User: The target is Cytoplasmic protein from Paraburkholderia lacunae.

Target sequence: MIEDRDLALEVSNRMLKINASIDDSIIFVQQHCSVEEIERFKMAMGEVMYKVFEEALIPIYKKHPDLVPKGQRVSGIND

Starting nanobody, numbered sequentially along the chain: QVKLEESGGGSVQAGGSLRLSCAASGHINSNSYMGWFRQVPGKEREGVARINGGGSGTWYADSVRDRFTISQDNAKNTVYLQMNSLKLEDTAIYYCTLLDFLGRPLTLFERVWGQGTQVTVSS

The two are predicted to dock like this:
């Protein structure tokens, strides 16, 4: 858990950018691949992106609740 | 809030079959998928099978491919896991799950888990 809020903010932004880049790859697959390939890749990458959220972002948000993005529900904070 | 209720677990001899069901209640978005994880106590949970809301895409772990089949009903609110040719290593708690993405980019999530159903395979 990252104690300094400014460092926690920077790390959280970096993790969100990683997930956004994974989503960009999903978009690329959607434009170029078969329906079966698209759906398989989306489900696989959905689990990867959720793992980033679960392991990296949730611990940051529990320490720094004000960093939770609008629209994101986190148990014990804004549920 | 979506809630998930599993059923169909139990005990069976190796080589036997079981069918798990998971009923979802509440609002389900079009960007969701449902699936099954399993967990042996003391180990990490592992993915078993997934199906998208349209039913056009499925995924299976290599350890269950060709033995397990995931499907859903016409309303797409209930998913089933048909488990055939069960092995001792299939013994675990099986959890139904739903993962939903809340817009684009896919960086916001809602993850729901059922309470789990025990599957025990004996020799």
């Amino acid at each position: 858990m990252i104690e300094d809020r400014d460092l926690a903010l920077e790390v959280s932004n970096r993790m969100l950018k990683i997930n956004a880049s994974i989503d960009d790859s999903i978009i690329f697959v959607q434009q170029h691949c078969s329906v079966e390939e698209i759906e398989r890749f989306k489900m696989a990458m959905g689990e990867v992106m959720y793992k980033v959220f679960e392991e990296a972002l949730i611990p940051i948000y529990k320490k720094h609740p004000d960093l939770v993005p609008k629209g994101q529900r986190v148990s014990g904070i804004n549920d | 809030q979506v809630k998930l209720e599993e059923s169909g677990g139990g005990s069976v001899q190796a080589g036997g079959s079981l069918r798990l069901s998971c009923a979802a209640s509440g609002h389900i978005n079009s960007n969701s998928y449902m699936g099954w994880f399993r967990q042996v106590p003391g180990k990490e949970r592992e993915g078993v099978a997934r199906i998208n809301g349209g039913g056009s895409g499925t995924w299976y772990a290599d350890s269950v491919r060709d033995r397990f089949t995931i499907s859903q009903d016409n309303a797409k609110n209930t998913v089933y896991l048909q488990m055939n040719s069960l092995k001792l290593e299939d013994t675990a708690i099986y959890y139904c799950t739903l993962l939903d993405f809340l817009g684009r980019p896919l960086t916001l999530f809602e993850r729901v888990w059922g309470q789990g159903t025990q599957v025990t395979v004996s020799s």

Expert: All structures and effects here are computed predictions, evaluated at the interface rather than measured.

User: What does Y33P do to the binder?

Expert: Y33P is predicted to impair binding severely. Tyr33, in CDR1, lies against target Met43 and Glu47, hydrogen-bonding to Glu47 and the Met43 backbone. Proline lacks the aromatic ring and hydroxyl, which may explain why the mutant has no reliable placement. The starting design remains the incumbent, the best so far.

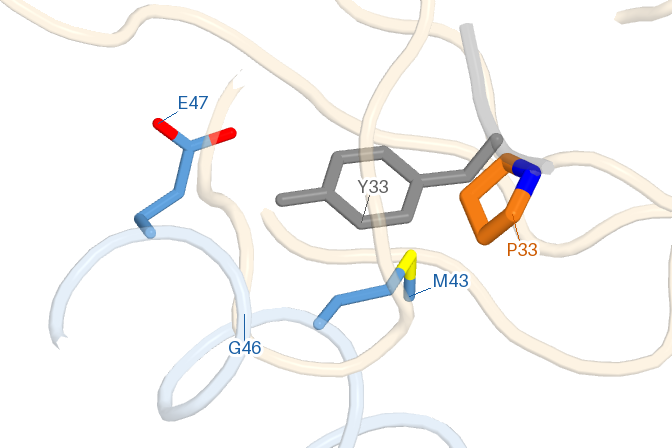
Y33P overlaid on the earlier pose, with the old side chain gray, the new orange, and target Met43, Gly46 and Glu47 blue. Throughout, dashed lines are the polar contacts of just the one model drawn; a bond that most other predictions lack is treated as absent in the text.

User: What about L106G+T107G+L108H?

Expert: Predicted affinity is far lower. In the incumbent's CDR3, Leu106 meets target Asp23, Thr107 meets Asn19 and Ala20, and Leu108 meets Pro69 and Gln72. Two glycines could loosen this loop, but the mutant's placement is uncertain and no single change can be blamed.

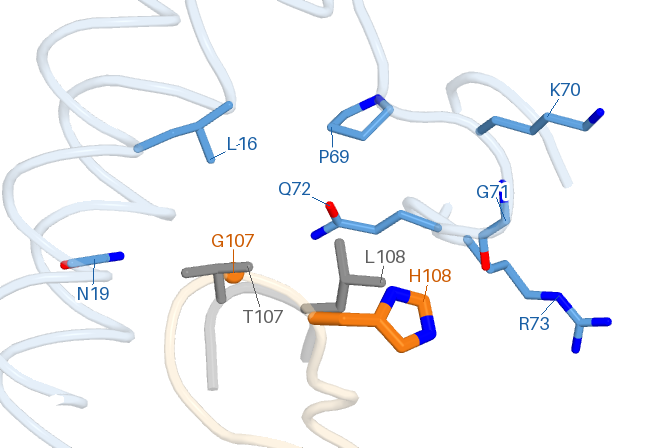
T107G and L108H near target Asn19, Pro69 and Gln72.

User: And G57N+R104H+F109L?

Expert: This mutant is predicted to impair binding strongly. Binder Gly57 only grazes the target, but Arg104 forms a salt bridge with target Asp23, and Phe109 covers target Met49, Tyr50 and Phe53. No convincing complex emerges; a shorter, mostly neutral histidine would probably weaken the bridge.

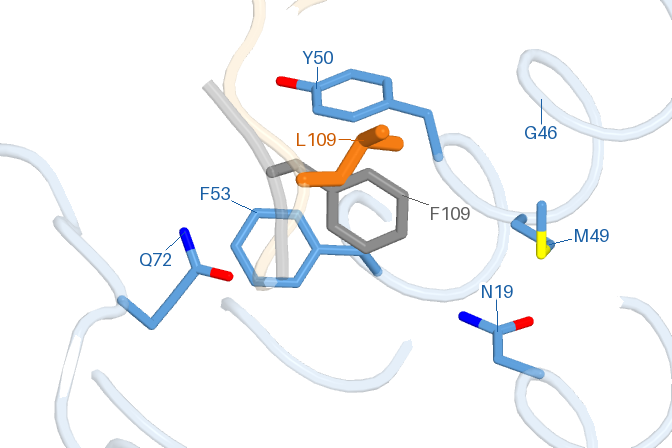
F109L overlaid beside target Met49, Tyr50 and Phe53.

User: How does Y33R+T107I+F109D fare?

Expert: Its predicted affinity is much lower, with no dependable pose. It replaces the binder's hydrogen-bonding Tyr33 and alters Thr107, beside target Asn19 and Ala20. It also offers a charged aspartate to the hydrophobic patch under binder Phe109, plausibly a poor match.

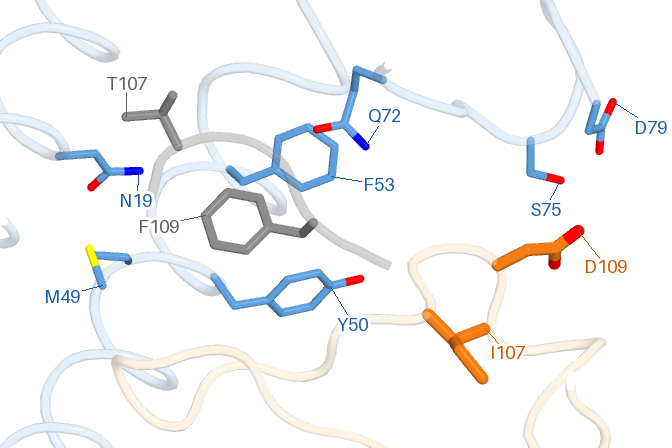
F109D and T107I overlaid near target Asn19, Met49 and Phe53.

User: What happens with N31D+G57V+L106G?

Expert: It is predicted to improve binding and becomes the incumbent. In CDR1, Asp31 forms a salt bridge with target Lys42, where asparagine had no lasting contact. In CDR2, Val57 rests against target Glu39 and Arg40, and the neighbouring Thr58 backbone gains a hydrogen bond to that arginine. Binder Gly106 gives up leucine's contacts with target Asp23 and Met49. The added charge pair and packing may outweigh that loss, though no change is isolated.

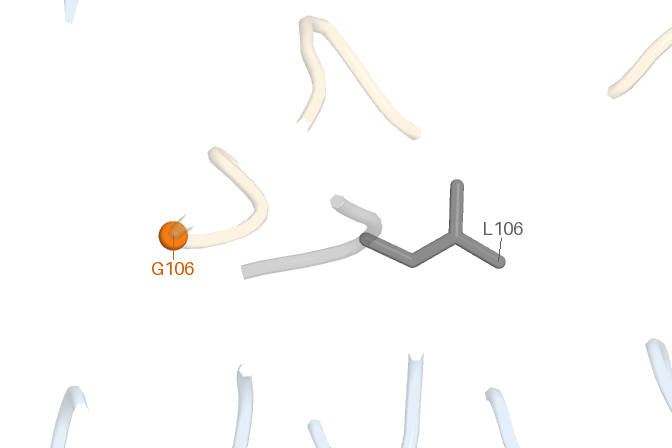
L106G, with no target residue near enough to draw.

User: What does Y33R+T58V+R111M do?

Expert: Predicted affinity is far lower, and the binder cannot be placed reliably. Its Tyr33 and Arg111 both bond to target Glu47, so replacing them together probably disrupts that polar network. Binder Thr58 bonds through its backbone, which valine could in principle preserve.

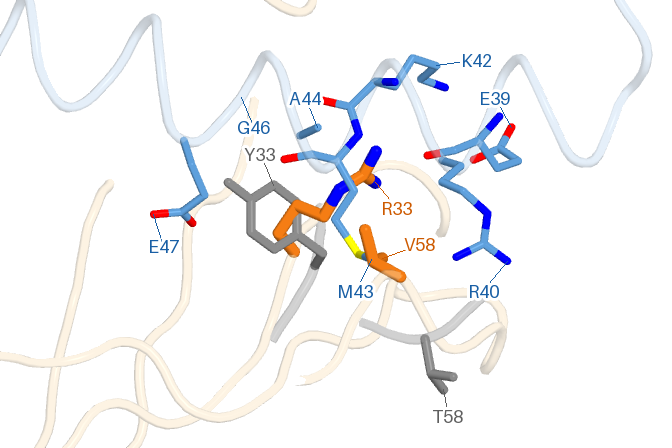
Y33R and T58V overlaid near target Arg40, Met43 and Glu47.

User: And R50G+I51L+S56R?

Expert: These CDR2 changes are predicted to impair binding greatly. Binder Ile51 and Ser56 hardly reach the target, whereas Arg50 lies along target Met43 and pairs with Glu47. Glycine removes both bulk and charge, a possible reason no credible pose remains.

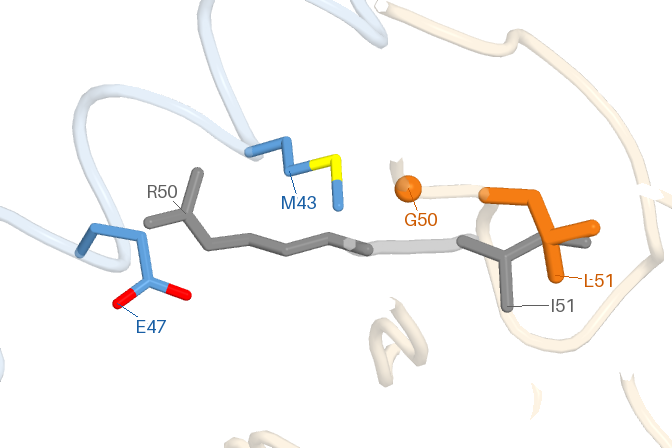
R50G and I51L beside target Met43 and Glu47.

User: How about V57W+L99V+R111M?

Expert: Predicted affinity is much lower, with the placement unresolved. Tryptophan may crowd target Glu39 and Arg40, valine has less reach than Leu99 toward target Gly46 and Tyr50, and methionine cannot keep the salt bridge to target Glu47.

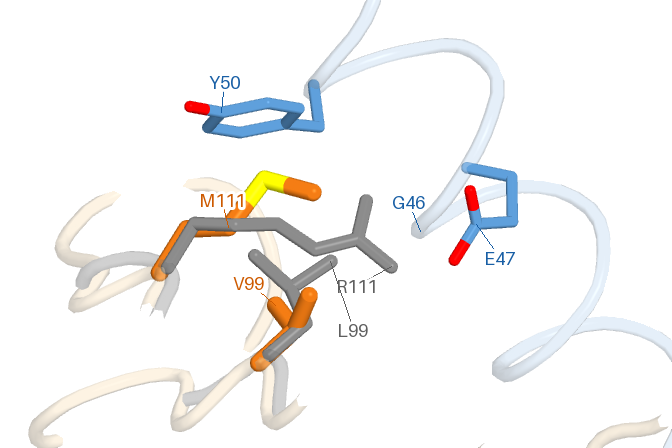
R111M and L99V overlaid near target Gly46, Glu47 and Tyr50.

User: What comes of F101Y+L108F+R111Q?

Expert: The mutant is predicted to impair binding severely and has no trustworthy pose. It adds a hydroxyl where binder Phe101 meets target Gly46 and Met49, adds bulk beside target Gly71 and Gln72, and neutralizes a partner of target Glu47. Any of these could contribute.

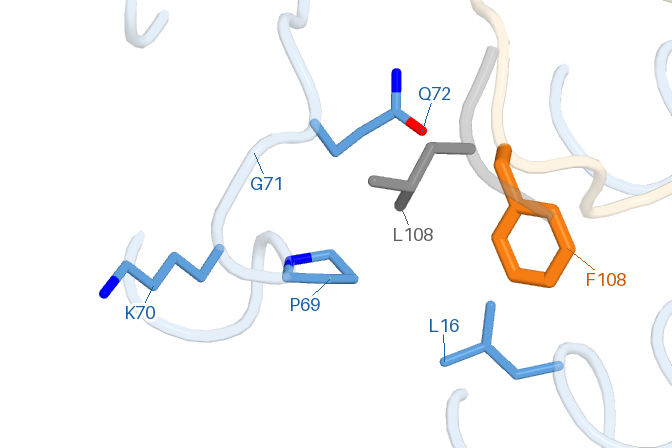
L108F overlaid near target Pro69, Gly71 and Gln72.

User: What does L102F do alone?

Expert: Predicted affinity is lower. Binder Leu102 only brushes target Gly71, and phenylalanine finds no stable contact. The cost seems indirect: elsewhere in CDR3, Arg104 loses its salt bridge to target Asp23 and Phe109 its backbone hydrogen bond to target Gln72, while Leu108 repacks.

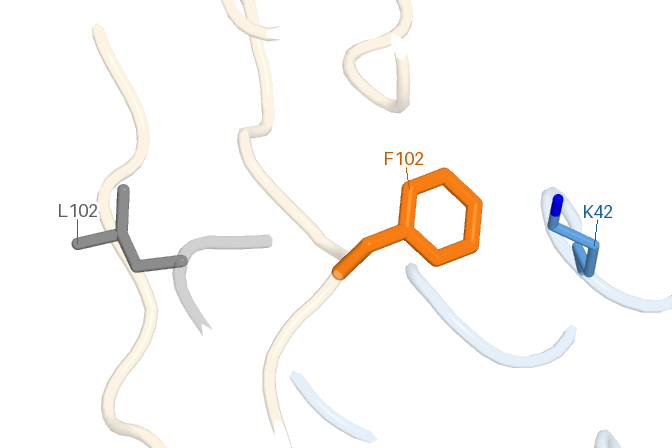
L102F with target Lys42.

User: And F101S?

Expert: F101S is predicted to impair binding sharply. The binder's Phe101 ring sits over target Gly46 and Met49, and with serine no reliable complex forms. Glycine leaves an open spot on the target helix, which a large hydrophobic ring probably fills far better than a small polar group.

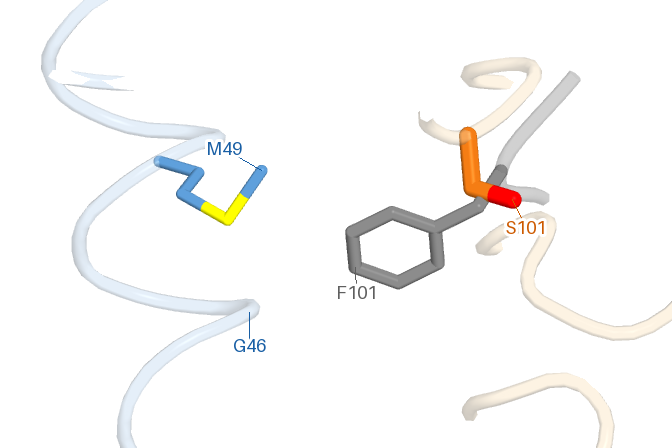
F101S beside target Gly46 and Met49.

User: How does T107G+L108H+F109I fare?

Expert: Predicted affinity is higher, making this the incumbent. Binder Ile109 keeps phenylalanine's packing against target Met49 and Tyr50, but loses Phe53 and the backbone bond to Gln72. Binder His108 makes less contact than leucine did, and Gly107 only skims the surface. Meanwhile, binder Arg104 gains a hydrogen bond to target Gln30. The loop may settle more comfortably, but the contacts do not clearly explain the gain.

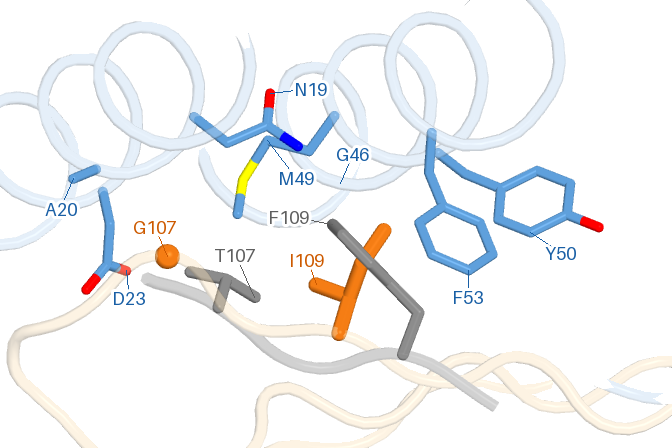
F109I and T107G near target Asn19, Asp23, Met49 and Tyr50.

User: What about N52Y+L99Y+G106N?

Expert: Together they are predicted to impair binding heavily. Binder Tyr52 trades asparagine's hydrogen bond to target Glu39 for packing against Glu39 and Met43, and binder Val57 loses touch with target Glu36. In CDR3, Tyr99 keeps leucine's partners and Asn106 stays marginal. The disturbance around CDR2 is one plausible cause.

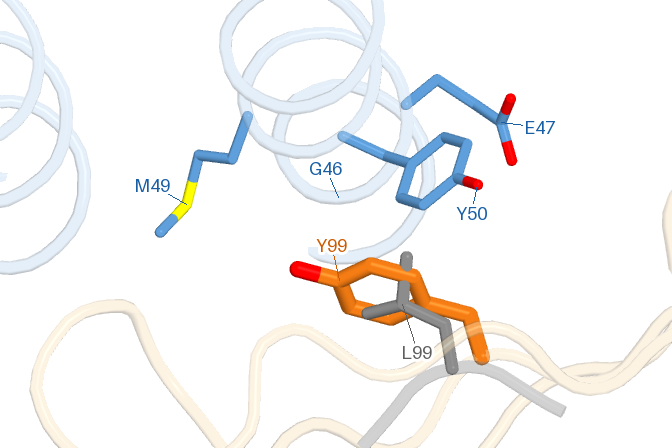
L99Y near target Gly46 and Tyr50.

User: And Y33F+G107T+I109F?

Expert: Predicted affinity is far lower, and the binder shifts. Its Phe33 lacks tyrosine's hydrogen bonds and sits on target Gly46 and Tyr50, while its Arg50 leaves target Met43 and Glu47. Binder Thr107 reaches target Leu16, and Phe109 packs broadly around target Phe53, but this apparently cannot replace the original polar network.

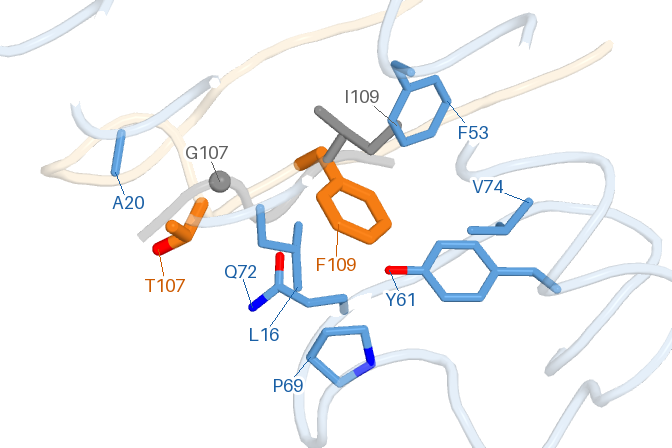
I109F and G107T near target Leu16, Phe53 and Gln72.

User: What does D100E do?

Expert: D100E is predicted to improve binding and is carried into the incumbent. Neither acid at this CDR3 position holds a target contact. Binder Arg104 gains packing against target Ile27, while Leu99 loses target Tyr50. The longer side chain may adjust the loop, but the contacts leave the reason open.

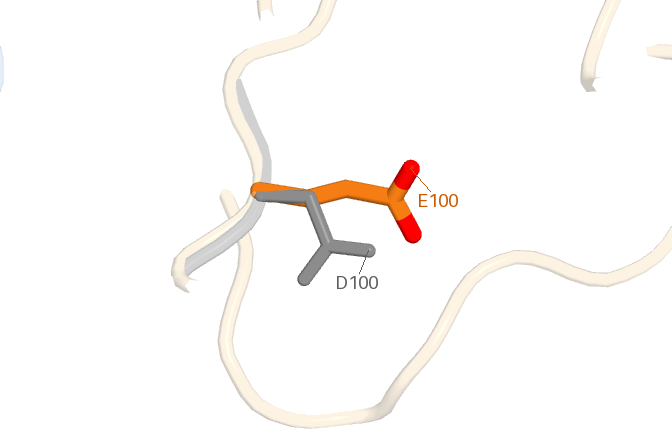
D100E, with no target residue within drawing range.

User: How about Y33K+V57N+R111W?

Expert: This mutant has much lower predicted affinity and no dependable placement. Lysine removes the ring lying across target Met43, Gly46 and Glu47; asparagine puts a polar group where valine packed; and tryptophan cannot form arginine's salt bridge to target Glu47.

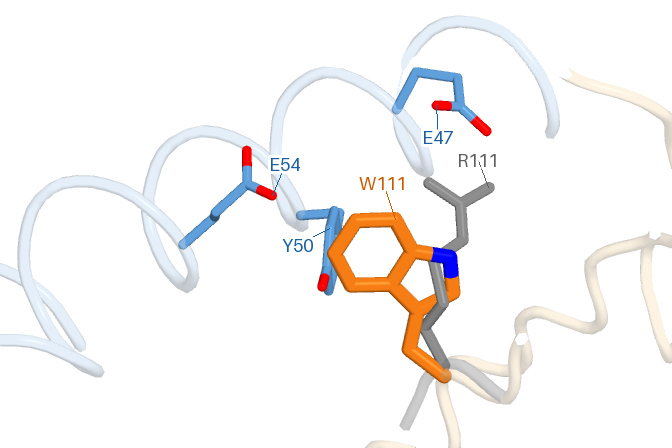
R111W overlaid near target Glu47, Tyr50 and Glu54.

User: What happens with S30N+S56T+E110Q?

Expert: Predicted affinity is essentially unchanged, so the incumbent stays. Binder positions 30 and 56 have no persistent contact before or after. Gln110 drops the salt bridge to target Arg73, and Phe101 loses target Met49, suggesting those contacts are dispensable here or compensated.

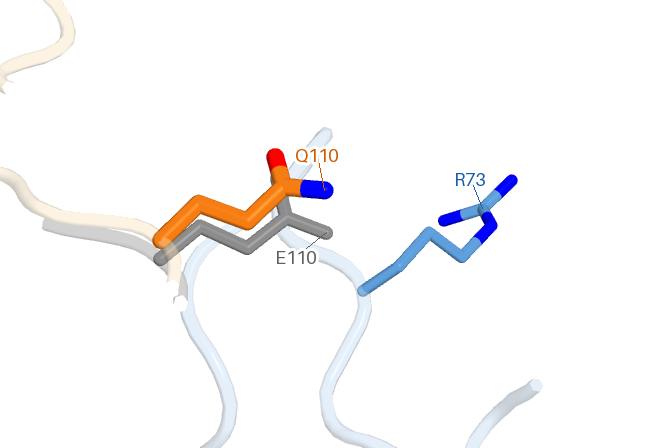
E110Q beside target Arg73.

User: And D31N+V57T+E110Q?

Expert: This combination is predicted to impair binding strongly. Binder Asn31 reduces the salt bridge with target Lys42 to a hydrogen bond, and Thr57 keeps target Glu39 and Met43 but loses Glu36 and Arg40. The bridge to target Arg73 also goes, but the previous mutant tolerates that, so suspicion falls on the other two changes.

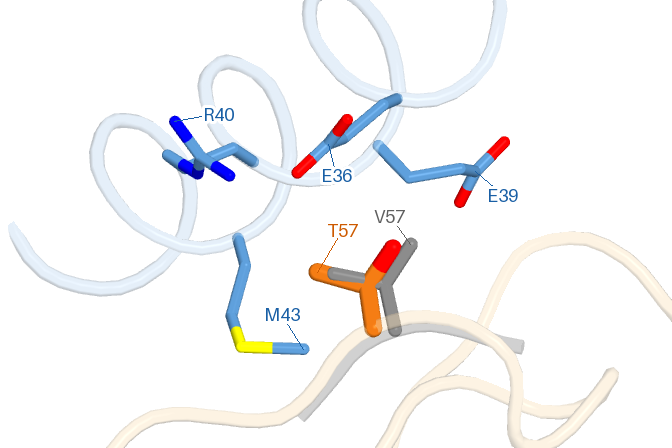
V57T near target Glu36, Glu39, Arg40 and Met43.

User: What about D31E+Y33W+V57T?

Expert: Predicted affinity is far lower. Binder Glu31 preserves the salt bridge to target Lys42, but Trp33 touches only target Met43 and makes none of tyrosine's hydrogen bonds. Binder Thr57 again covers less than valine. Those two losses are the likelier causes.

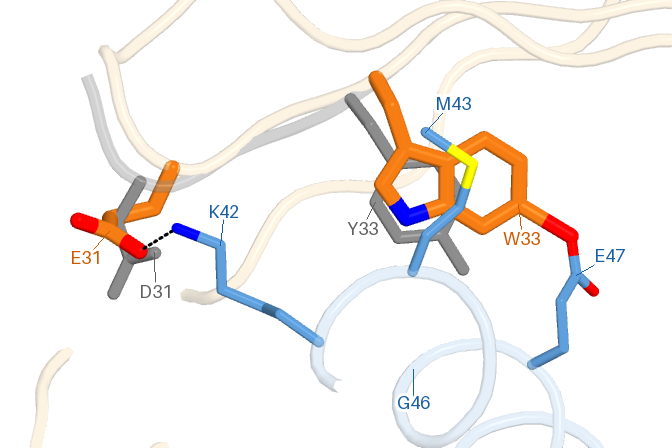
Y33W and D31E near target Lys42, Met43 and Glu47.

User: Which design is best overall?

Expert: The incumbent, carrying N31D+G57V+D100E+L106G+T107G+L108H+F109I, has far higher predicted affinity than the start and a confidently modelled interface.

Its sequence: QVKLEESGGGSVQAGGSLRLSCAASGHINSDSYMGWFRQVPGKEREGVARINGGGSVTWYADSVRDRFTISQDNAKNTVYLQMNSLKLEDTAIYYCTLLEFLGRPGGHIERVWGQGTQVTVSS

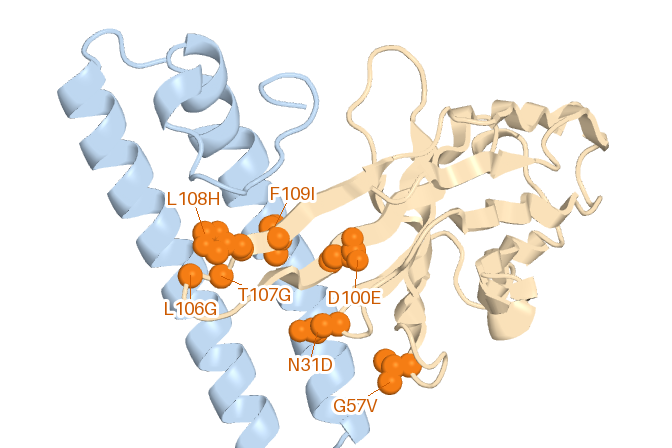
The whole final complex, with the target pale blue, the binder pale orange and side chains that differ from the start as orange spheres.

User: What does this target want from a binder?

Expert: The predictions favor a binder that grips the helical face running from target Glu36 to Tyr50. Single changes give the clearest support to two binder aromatics: Tyr33, which packs and hydrogen-bonds at target Met43 and Glu47, and Phe101, which covers target Gly46 and Met49.

Combined changes suggest the surrounding needs: positive Arg50 and Arg111 for target Glu47, an acid at binder position 31 for target Lys42, hydrogen-bonding Asn52 for target Glu39, and compact, hydrophobic Val57 against target Glu39 and Arg40. Binder positions 106 to 108 accept some substitutions, depending on context, while position 109 keeps a hydrophobic side chain on target Met49 and Tyr50.

The predictions disfavor replacing the binder's Tyr33, shrinking Phe101 to a polar residue or enlarging Leu102 to phenylalanine, along with combinations that remove either arginine at target Glu47.